The site on this dimethyladenosine transferase from Actinomycetes poses a problem of mixed chemistry. Methionine, leucine and aromatic side chains lie across its helices, strands and loops, close to several arginines. A binder has to cover oily surface while leaving charged groups either a partner or access to water.

Target sequence: MKKCFVSVDRFIPVDAQKIFDLVATPTEHPRIDGSGTVQTSNVQGPERLSLGDTFSVDMKFGAKYRMTNTVVEIEEGRLIAWKPGGDYVWRYRFSPVEGGTVVTEEWDASSSKRCFMMRLLGFPRRNRRGITQTLARIHTIVAPH

Starting binder, a three-helix minibinder of 71 residues: DDEESKRLVARAFRIAERMAEQSPSDPDAKEDVAELMSLLLELAAENERNGNPQDMYPIDYLLNKLFDFLQ

Backbone model:
Amino acid sequence: MKKCFVSVDRFIPVDAQKIFDLVATPTEHPRIDGSGTVQTSNVQGPERLSLGDTFSVDMKFGAKYRMTNTVVEIEEGRLIAWKPGGDYVWRYRFSPVEGGTVVTEEWDASSSKRCFMMRLLGFPRRNRRGITQTLARIHTIVAPH
Amino acid sequence: DDEESKRLVARAFRIAERMAEQSPSDPDAKEDVAELMSLLLELAAENERNGNPQDMYPIDYLLNKLFDFLQ
């Protein structure tokens, strides 16, 4: 069992490319993330993410700061991953299945030198909650009823 | 609801800003590192009680700053 690795799946009844396109669009991230802190803030980056691109979000919660992400893995329509300035990776996988797509979001700190401290700070449980909420929001956005 | 978390974040950022002006060998830096770590643990506990995703990102950011300082 990996100590600093969280992976959550959700079936979404739409084509993988549609879901990938949403995640690959930085200006959509405030809607997906649901935090509210980034919805109207500056989102800086390309219209659509490619390998090696950076994108940034200005944040305000008790203080003002900027989160900058770098795309480190991409397979069009199937996988996209980025690092938010740390030694861990946020990753999305889009697996086509009958009737739709199994979307997987992962927080991967399995190779981090800071794994022990992140566990003490509750990152795995907190990130599992955040991922679960994000996948639900993506589902609502791409397959509204 | 968010007021305690915002207060903790504001205090932690002030400490992180002060640390940016110090070297790791500075005696005052040890006190700042200890206080920042304590605030991060307290913020993590507050986040666990609230379940508010908004305060996840400051912990990530501040931990990165702490590790940059210690390297």

Every structure and outcome here is computed, with nothing measured in a laboratory. Each candidate makes changes to the best binder so far, called the reference, and these carry forward only if it becomes the new reference. Residues belong to the binder unless identified as the target's.

## Candidate 1

What follows from aspartate in place of Ala10, asparagine in place of Asp55 and valine in place of Leu66?

Prediction: Computed affinity is about the same. Position 10 still grazes target Gly62, position 55 still rests against target Phe61, and position 66 has no lasting contact. The starting design remains the reference.

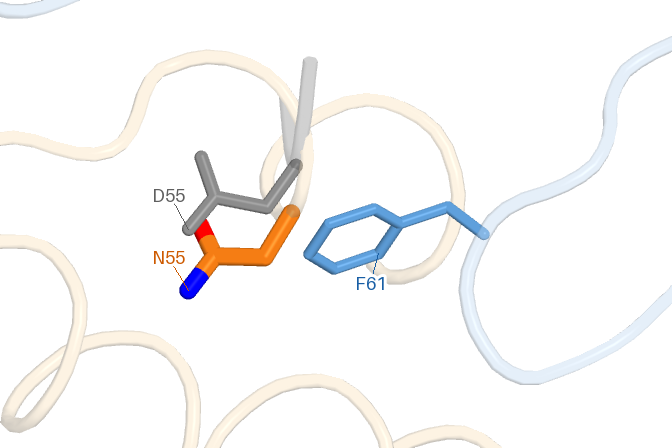
Asparagine in place of Asp55 near target Phe61, with the old side chain gray, the new one orange and the target blue. Each close-up shows one of several predicted models, with close polar atoms joined by dashes; the description keeps to bonds found in a majority of the models.

## Candidate 2

What does alanine in place of Asn47 do?

Prediction: Predicted binding is essentially unchanged. Helix 2 gives up a hydrogen bond to target Arg126, but binder Glu48 gains a salt bridge to that arginine, which may compensate.

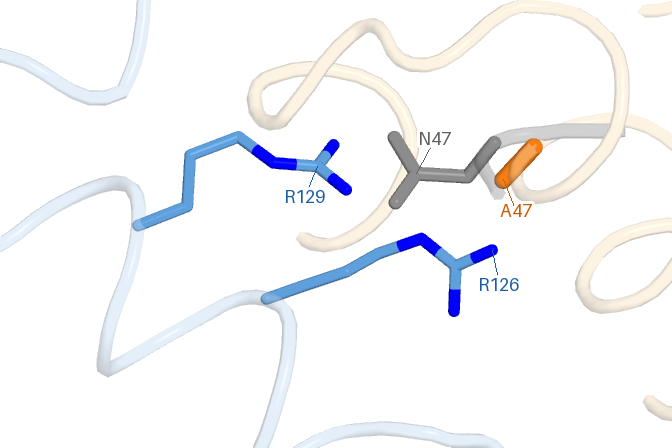
Alanine in place of Asn47, with target Arg126 and Arg129.

## Candidate 3

How does glutamate in place of Tyr57 fare?

Prediction: Predicted affinity is lower. The tyrosine, on helix 3, hydrogen-bonds to target Asp33. Glutamate keeps the contact with target Met59 but brings a negative charge close to that aspartate, so repulsion is a likely cause.

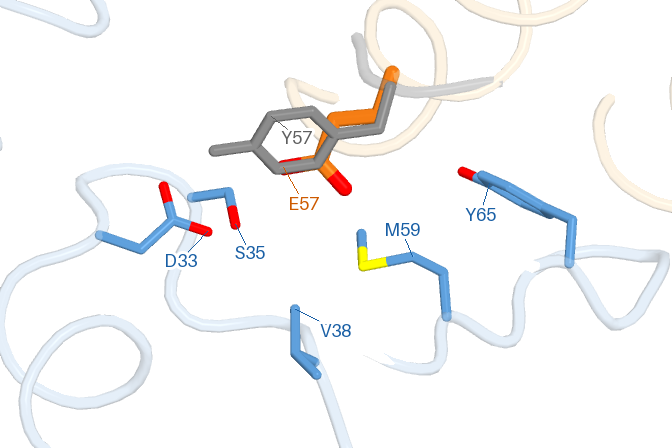
Glutamate in place of Tyr57, with target Asp33 and Met59.

## Candidate 4

What happens with valine in place of Asp2 and tyrosine in place of both Met37 and Leu63?

Prediction: There is a large predicted loss, and the binder cannot be placed reliably. In the reference, Met37 and Leu63 both touch target Met117, and the leucine also meets target Leu121 and Phe123. Tyrosines may crowd this patch, though no single change is isolated.

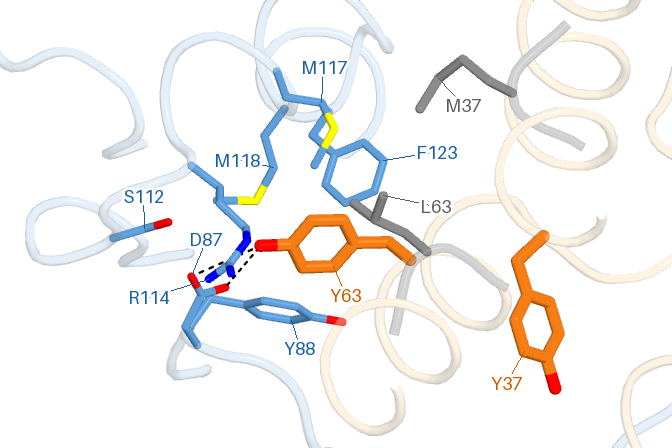
Tyrosine in place of Leu63 and Met37, with target Met117, Met118 and Phe123.

## Candidate 5

What is the effect of tryptophan in place of Pro58?

Prediction: It is predicted to destabilize the complex. Tryptophan still touches target Phe61 and Tyr65 and adds a backbone hydrogen bond to the latter. However, binder Val9 and Asp55 lose contacts with target Gly62 and Phe61 respectively, suggesting that the large ring disturbs neighboring packing.

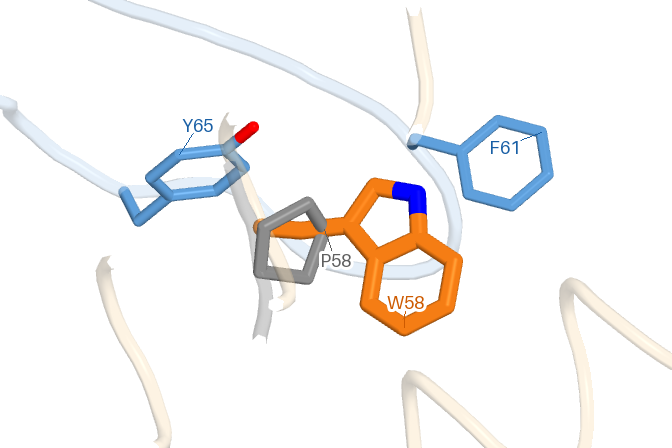
Tryptophan in place of Pro58, with target Phe61 and Tyr65.

## Candidate 6

What comes of isoleucine in place of Leu41, Leu63 and Phe67?

Prediction: Predicted binding is weaker. Position 63 keeps its partners, but position 41 nearly lets go of target Leu121 and position 67 loses target Met117. Isoleucine is also hydrophobic, so shape and reach probably matter along this target helix.

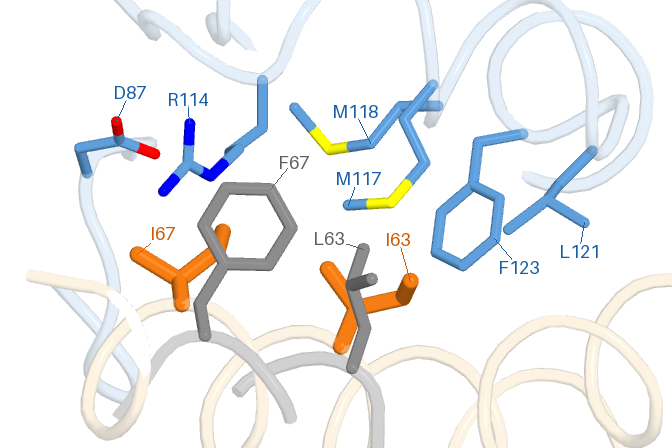
Isoleucine in place of Leu63 and Phe67, with target Arg114, Met117, Leu121 and Phe123.

## Candidate 7

How does the complex respond to glutamate in place of Leu40?

Prediction: Predicted affinity is far lower, with no dependable arrangement of the chains. Leu40, on helix 2, only brushes target Leu121, so direct contact explains little. A charge may be costly beside that oily residue, or may upset the binder's own packing.

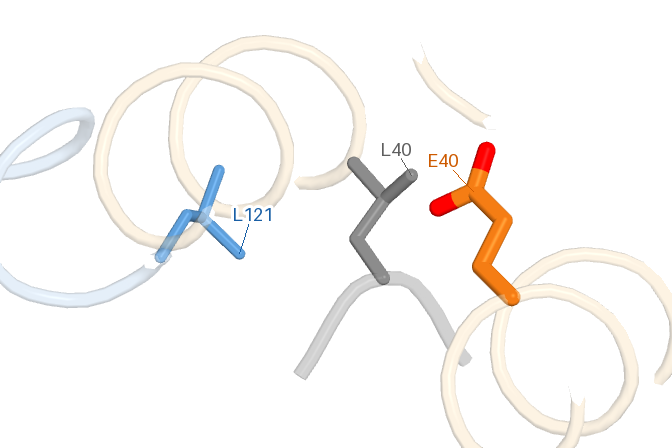
Glutamate in place of Leu40, overlaid on the reference pose near target Leu121.

## Candidate 8

What about serine in place of Leu41, phenylalanine in place of Pro58 and methionine in place of Tyr61?

Prediction: The predicted loss is large, and the binding geometry becomes uncertain. In the reference, Leu41 covers target Leu121, while the other two positions cover target Phe61, Tyr65 and Met67. Disturbing both patches at once may be too much.

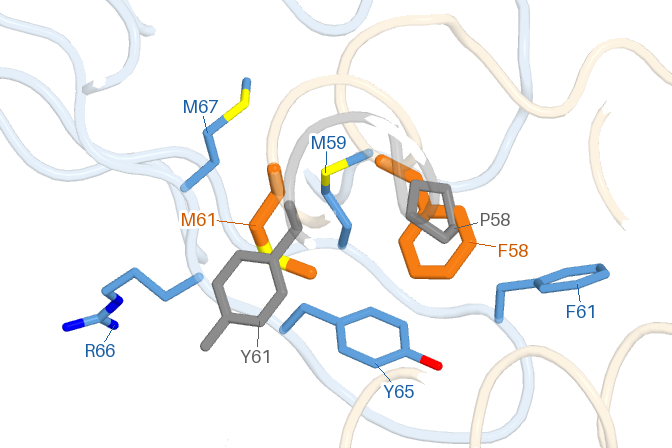
Methionine in place of Tyr61 and phenylalanine in place of Pro58, with target Phe61, Tyr65 and Met67.

## Candidate 9

What results from valine in place of Phe13, glutamate in place of Asn47 and phenylalanine in place of Pro58?

Prediction: Predicted binding is much weaker, and no convincing complex emerges. Phe13, on helix 1, normally lies against target Ala63 and Tyr65, which valine may not reach. Bulk at position 58 is also suspect, given candidate 5, but the effects cannot be separated.

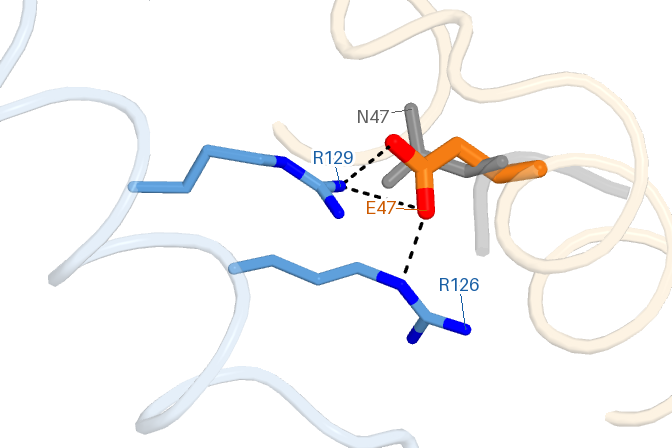
Glutamate in place of Asn47, with target Arg126 and Arg129.

## Candidate 10

Suppose the binder has lysine in place of Ala44 and Leu66, and isoleucine in place of Met56. What then?

Prediction: The set is predicted to destabilize the complex greatly, leaving its structure unsettled. In the reference, Ala44 meets target Leu121 and binder Met56 meets target Arg126. A long, positive side chain at 44 plausibly suits neither the leucine nor the nearby arginines, although the other changes may contribute.

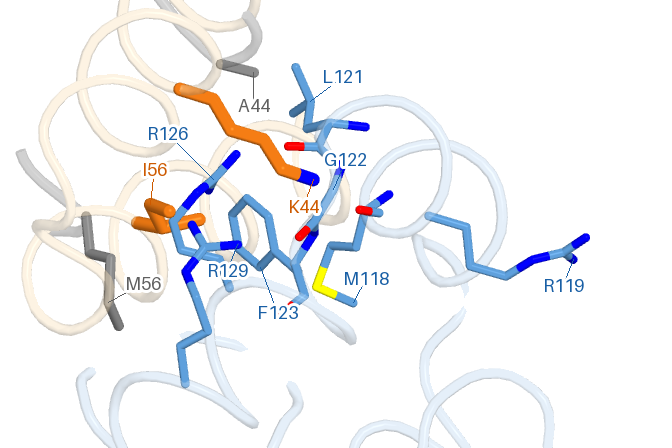
Isoleucine in place of Met56 and lysine in place of Ala44, overlaid on the reference pose near target Leu121, Phe123 and Arg126.

## Candidate 11

How do glycine in place of Asp2 and leucine in place of Tyr57 and Phe67 fare?

Prediction: They bring a predicted loss. Position 57 trades its hydrogen bond to target Asp33 for contact with target Thr37. Position 67 loses target Met117, as in candidate 6, hinting that the ring's reach is useful.

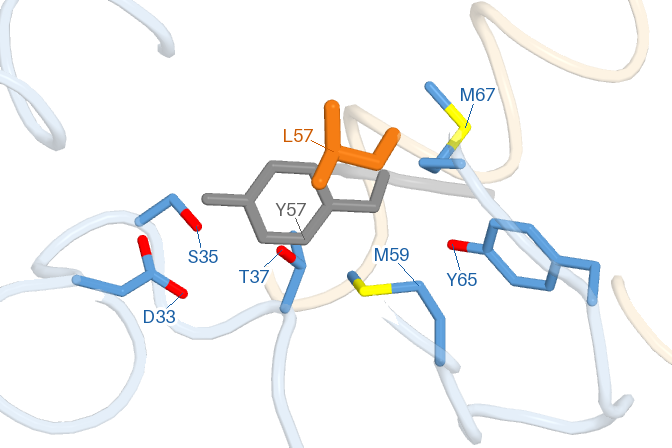
Leucine in place of Tyr57, with target Asp33, Thr37 and Met59.

## Candidate 12

What follows from tyrosine in place of Leu41, glutamine in place of Asn47 and asparagine in place of Tyr57?

Prediction: Predicted affinity is lower. Position 41 still touches target Leu121, and position 47 still hydrogen-bonds to target Arg126. Position 57 loses target Asp33 and Met59, and packing around target Phe61 thins. Any of the three changes could be responsible.

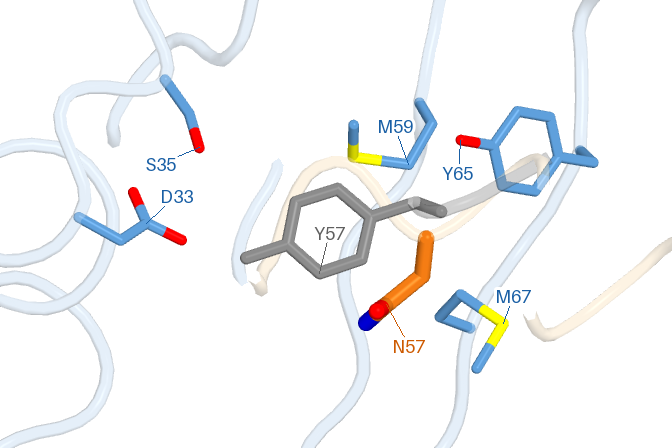
Asparagine in place of Tyr57, with target Asp33, Met59, Tyr65 and Met67.

## Candidate 13

What does arginine in place of Leu40 do?

Prediction: Predicted binding is far weaker, and the binder's position is unresolved. Both charges now fare badly where leucine only skims target Leu121, which suggests a need for a nonpolar side chain, perhaps to support the fold.

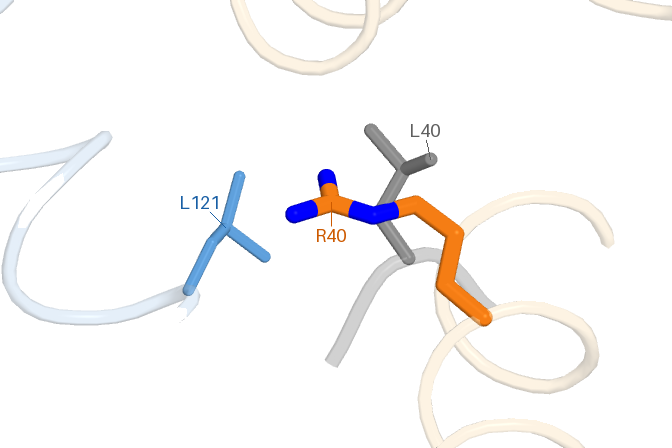
Arginine in place of Leu40, overlaid on the reference pose near target Leu121.

## Candidate 14

What happens with asparagine in place of Tyr57 alone?

Prediction: This is a predicted gain, and it becomes the reference. The hydrogen bond to target Asp33 goes, and asparagine only grazes target Tyr65 and Arg126. Meanwhile, binder Asp55 gains a hydrogen bond to the backbone of target Ser35. A small, neutral residue may let helix 3 settle differently. Candidate 12's loss therefore seems to involve its other changes, alone or in combination with this one.

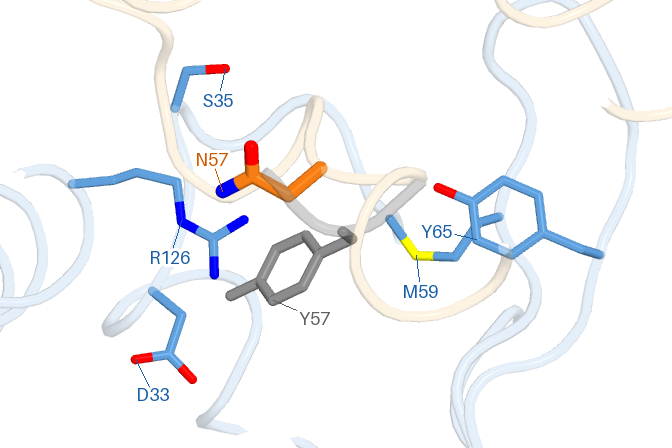
Asparagine in place of Tyr57, with target Asp33, Ser35, Tyr65 and Arg126.

## Candidate 15

What is the effect of glycine in place of Pro53?

Prediction: Predicted affinity holds about level, so the reference stays. The proline has no persistent contact, and glycine only brushes target Ser35, Arg126 and Gly130. Binder Asp55 loses its new hydrogen bond, so that bond alone probably does not explain candidate 14.

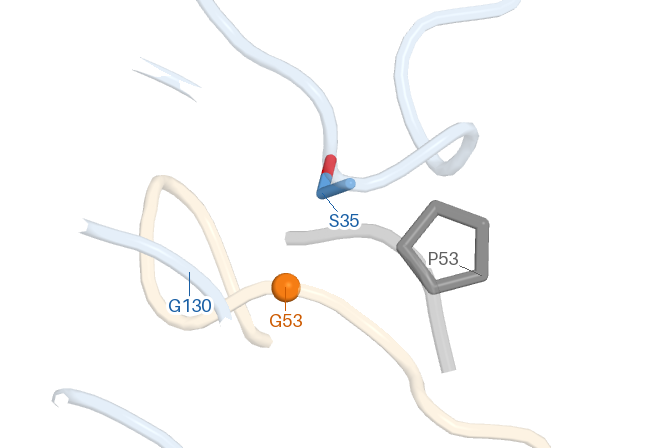
Glycine in place of Pro53, with target Ser35 and Gly130.

## Candidate 16

What comes of glutamine in place of Met37, arginine in place of Asn47 and methionine in place of Leu70?

Prediction: A large predicted loss follows, with no trustworthy placement. Glutamine may weaken position 37's oily contact with target Met117, while arginine could repel target Arg129, which binder Asn47 lightly touches. Neither explanation is tested separately.

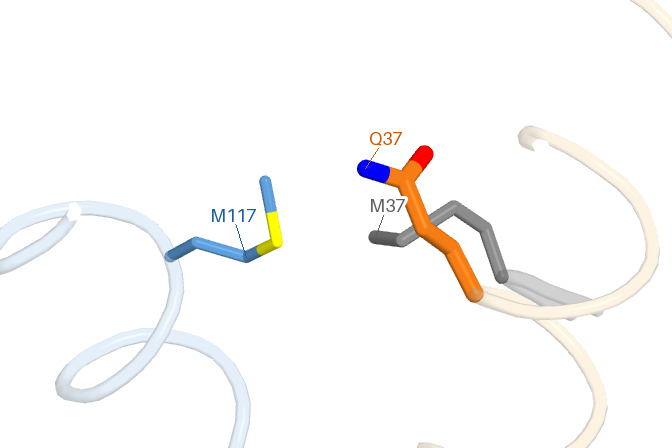
Glutamine in place of Met37, overlaid on the reference pose near target Met117.

## Candidate 17

How does leucine in place of Phe13 fare?

Prediction: Predicted affinity is much lower. Leucine still meets target Ala63 and Tyr65, but contacts elsewhere with target Gly62, Arg129 and Ser35 disappear. Local contacts do not explain so large an effect; the ring may help set the whole binder's orientation.

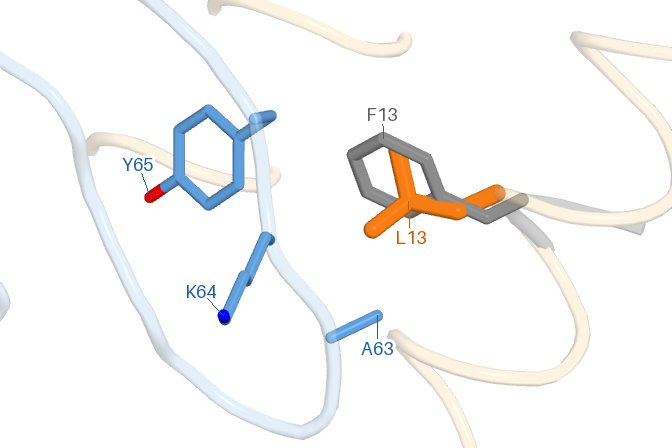
Leucine in place of Phe13, with target Ala63, Lys64 and Tyr65.

## Candidate 18

What about alanine in place of Asp28, phenylalanine in place of Leu41 and glycine in place of Pro53?

Prediction: Predicted binding is stronger, and all three changes enter the reference. Phe41 keeps leucine's contacts with target Leu120 and Leu121 and also reaches target Met117. This wider hydrophobic coverage is a plausible but unisolated cause: position 28 makes no lasting contact, and glycine at 53 is neutral by itself.

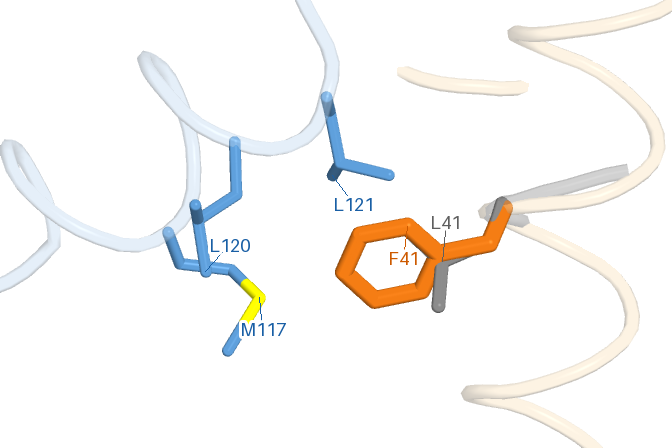
Phenylalanine in place of Leu41, with target Met117, Leu120 and Leu121.

## Candidate 19

What results from tryptophan in place of Met56, alanine in place of Pro58 and glycine in place of Asn64?

Prediction: Together they are predicted to stabilize the complex, and they carry forward. Met56 has no stable partner in the reference, whereas tryptophan spreads over target Leu121, Gly122, Phe123 and Arg126. Binder Ala58, which unlike proline has a backbone NH, adds a backbone hydrogen bond to target Tyr65 with little bulk.

The binder also shifts. Its Gly64 lacks asparagine's hydrogen bond to target Arg114, while its Asp60 moves a salt bridge from target Arg126 to that arginine. Binder Ala44 and Leu63 lose target Leu121 and Phe123 respectively. The new contacts appear to outweigh the old, but credit belongs to the set.

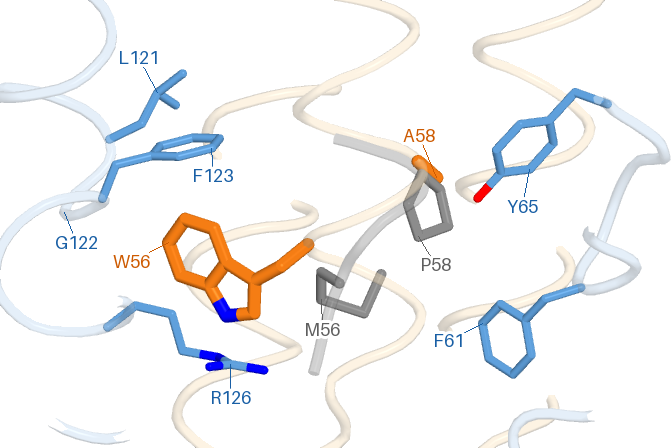
Tryptophan in place of Met56 and alanine in place of Pro58, with target Tyr65, Leu121, Phe123 and Arg126.

## What the predictions favor

Candidate 19 is the best design overall, with predicted binding far stronger than the start's. It carries Ala28, Phe41, Gly53, Trp56, Asn57, Ala58 and Gly64.

Final sequence: DDEESKRLVARAFRIAERMAEQSPSDPAAKEDVAELMSLLFELAAENERNGNGQDWNAIDYLLGKLFDFLQ

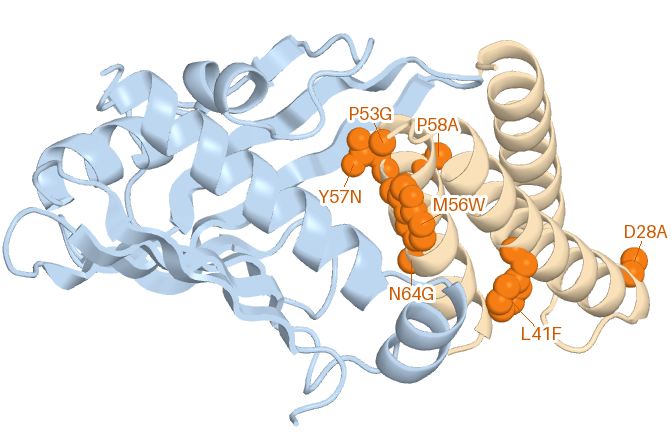
The final complex, with the target pale blue, the binder pale orange and side chains that differ from the start as orange spheres.

The predictions favor covering two hydrophobic patches. On the target's stretch from Met59 to Met67, the binder's Val9, Phe13, Ala58 and Tyr61 supply much of the packing, with the clearest evidence for an aromatic ring at 13. On the target's stretch from Met117 to Phe123, the favored binder has aromatic residues at 41, 56 and 67, supported by nonpolar Met37, Ile59 and Leu63. Several of these preferences rest on grouped changes.

At the polar edges, binder Glu48 and Asp60 pair with target Arg125 and Arg114, though neither acid is tested directly. Small, neutral asparagine is favored at 57, while the hydrogen bond from position 47 appears dispensable.

The predictions argue against either charge at 40, an acid at 57 beside target Asp33, a bulky ring at 58, and smaller aliphatic residues at 13 or, less certainly, at 67.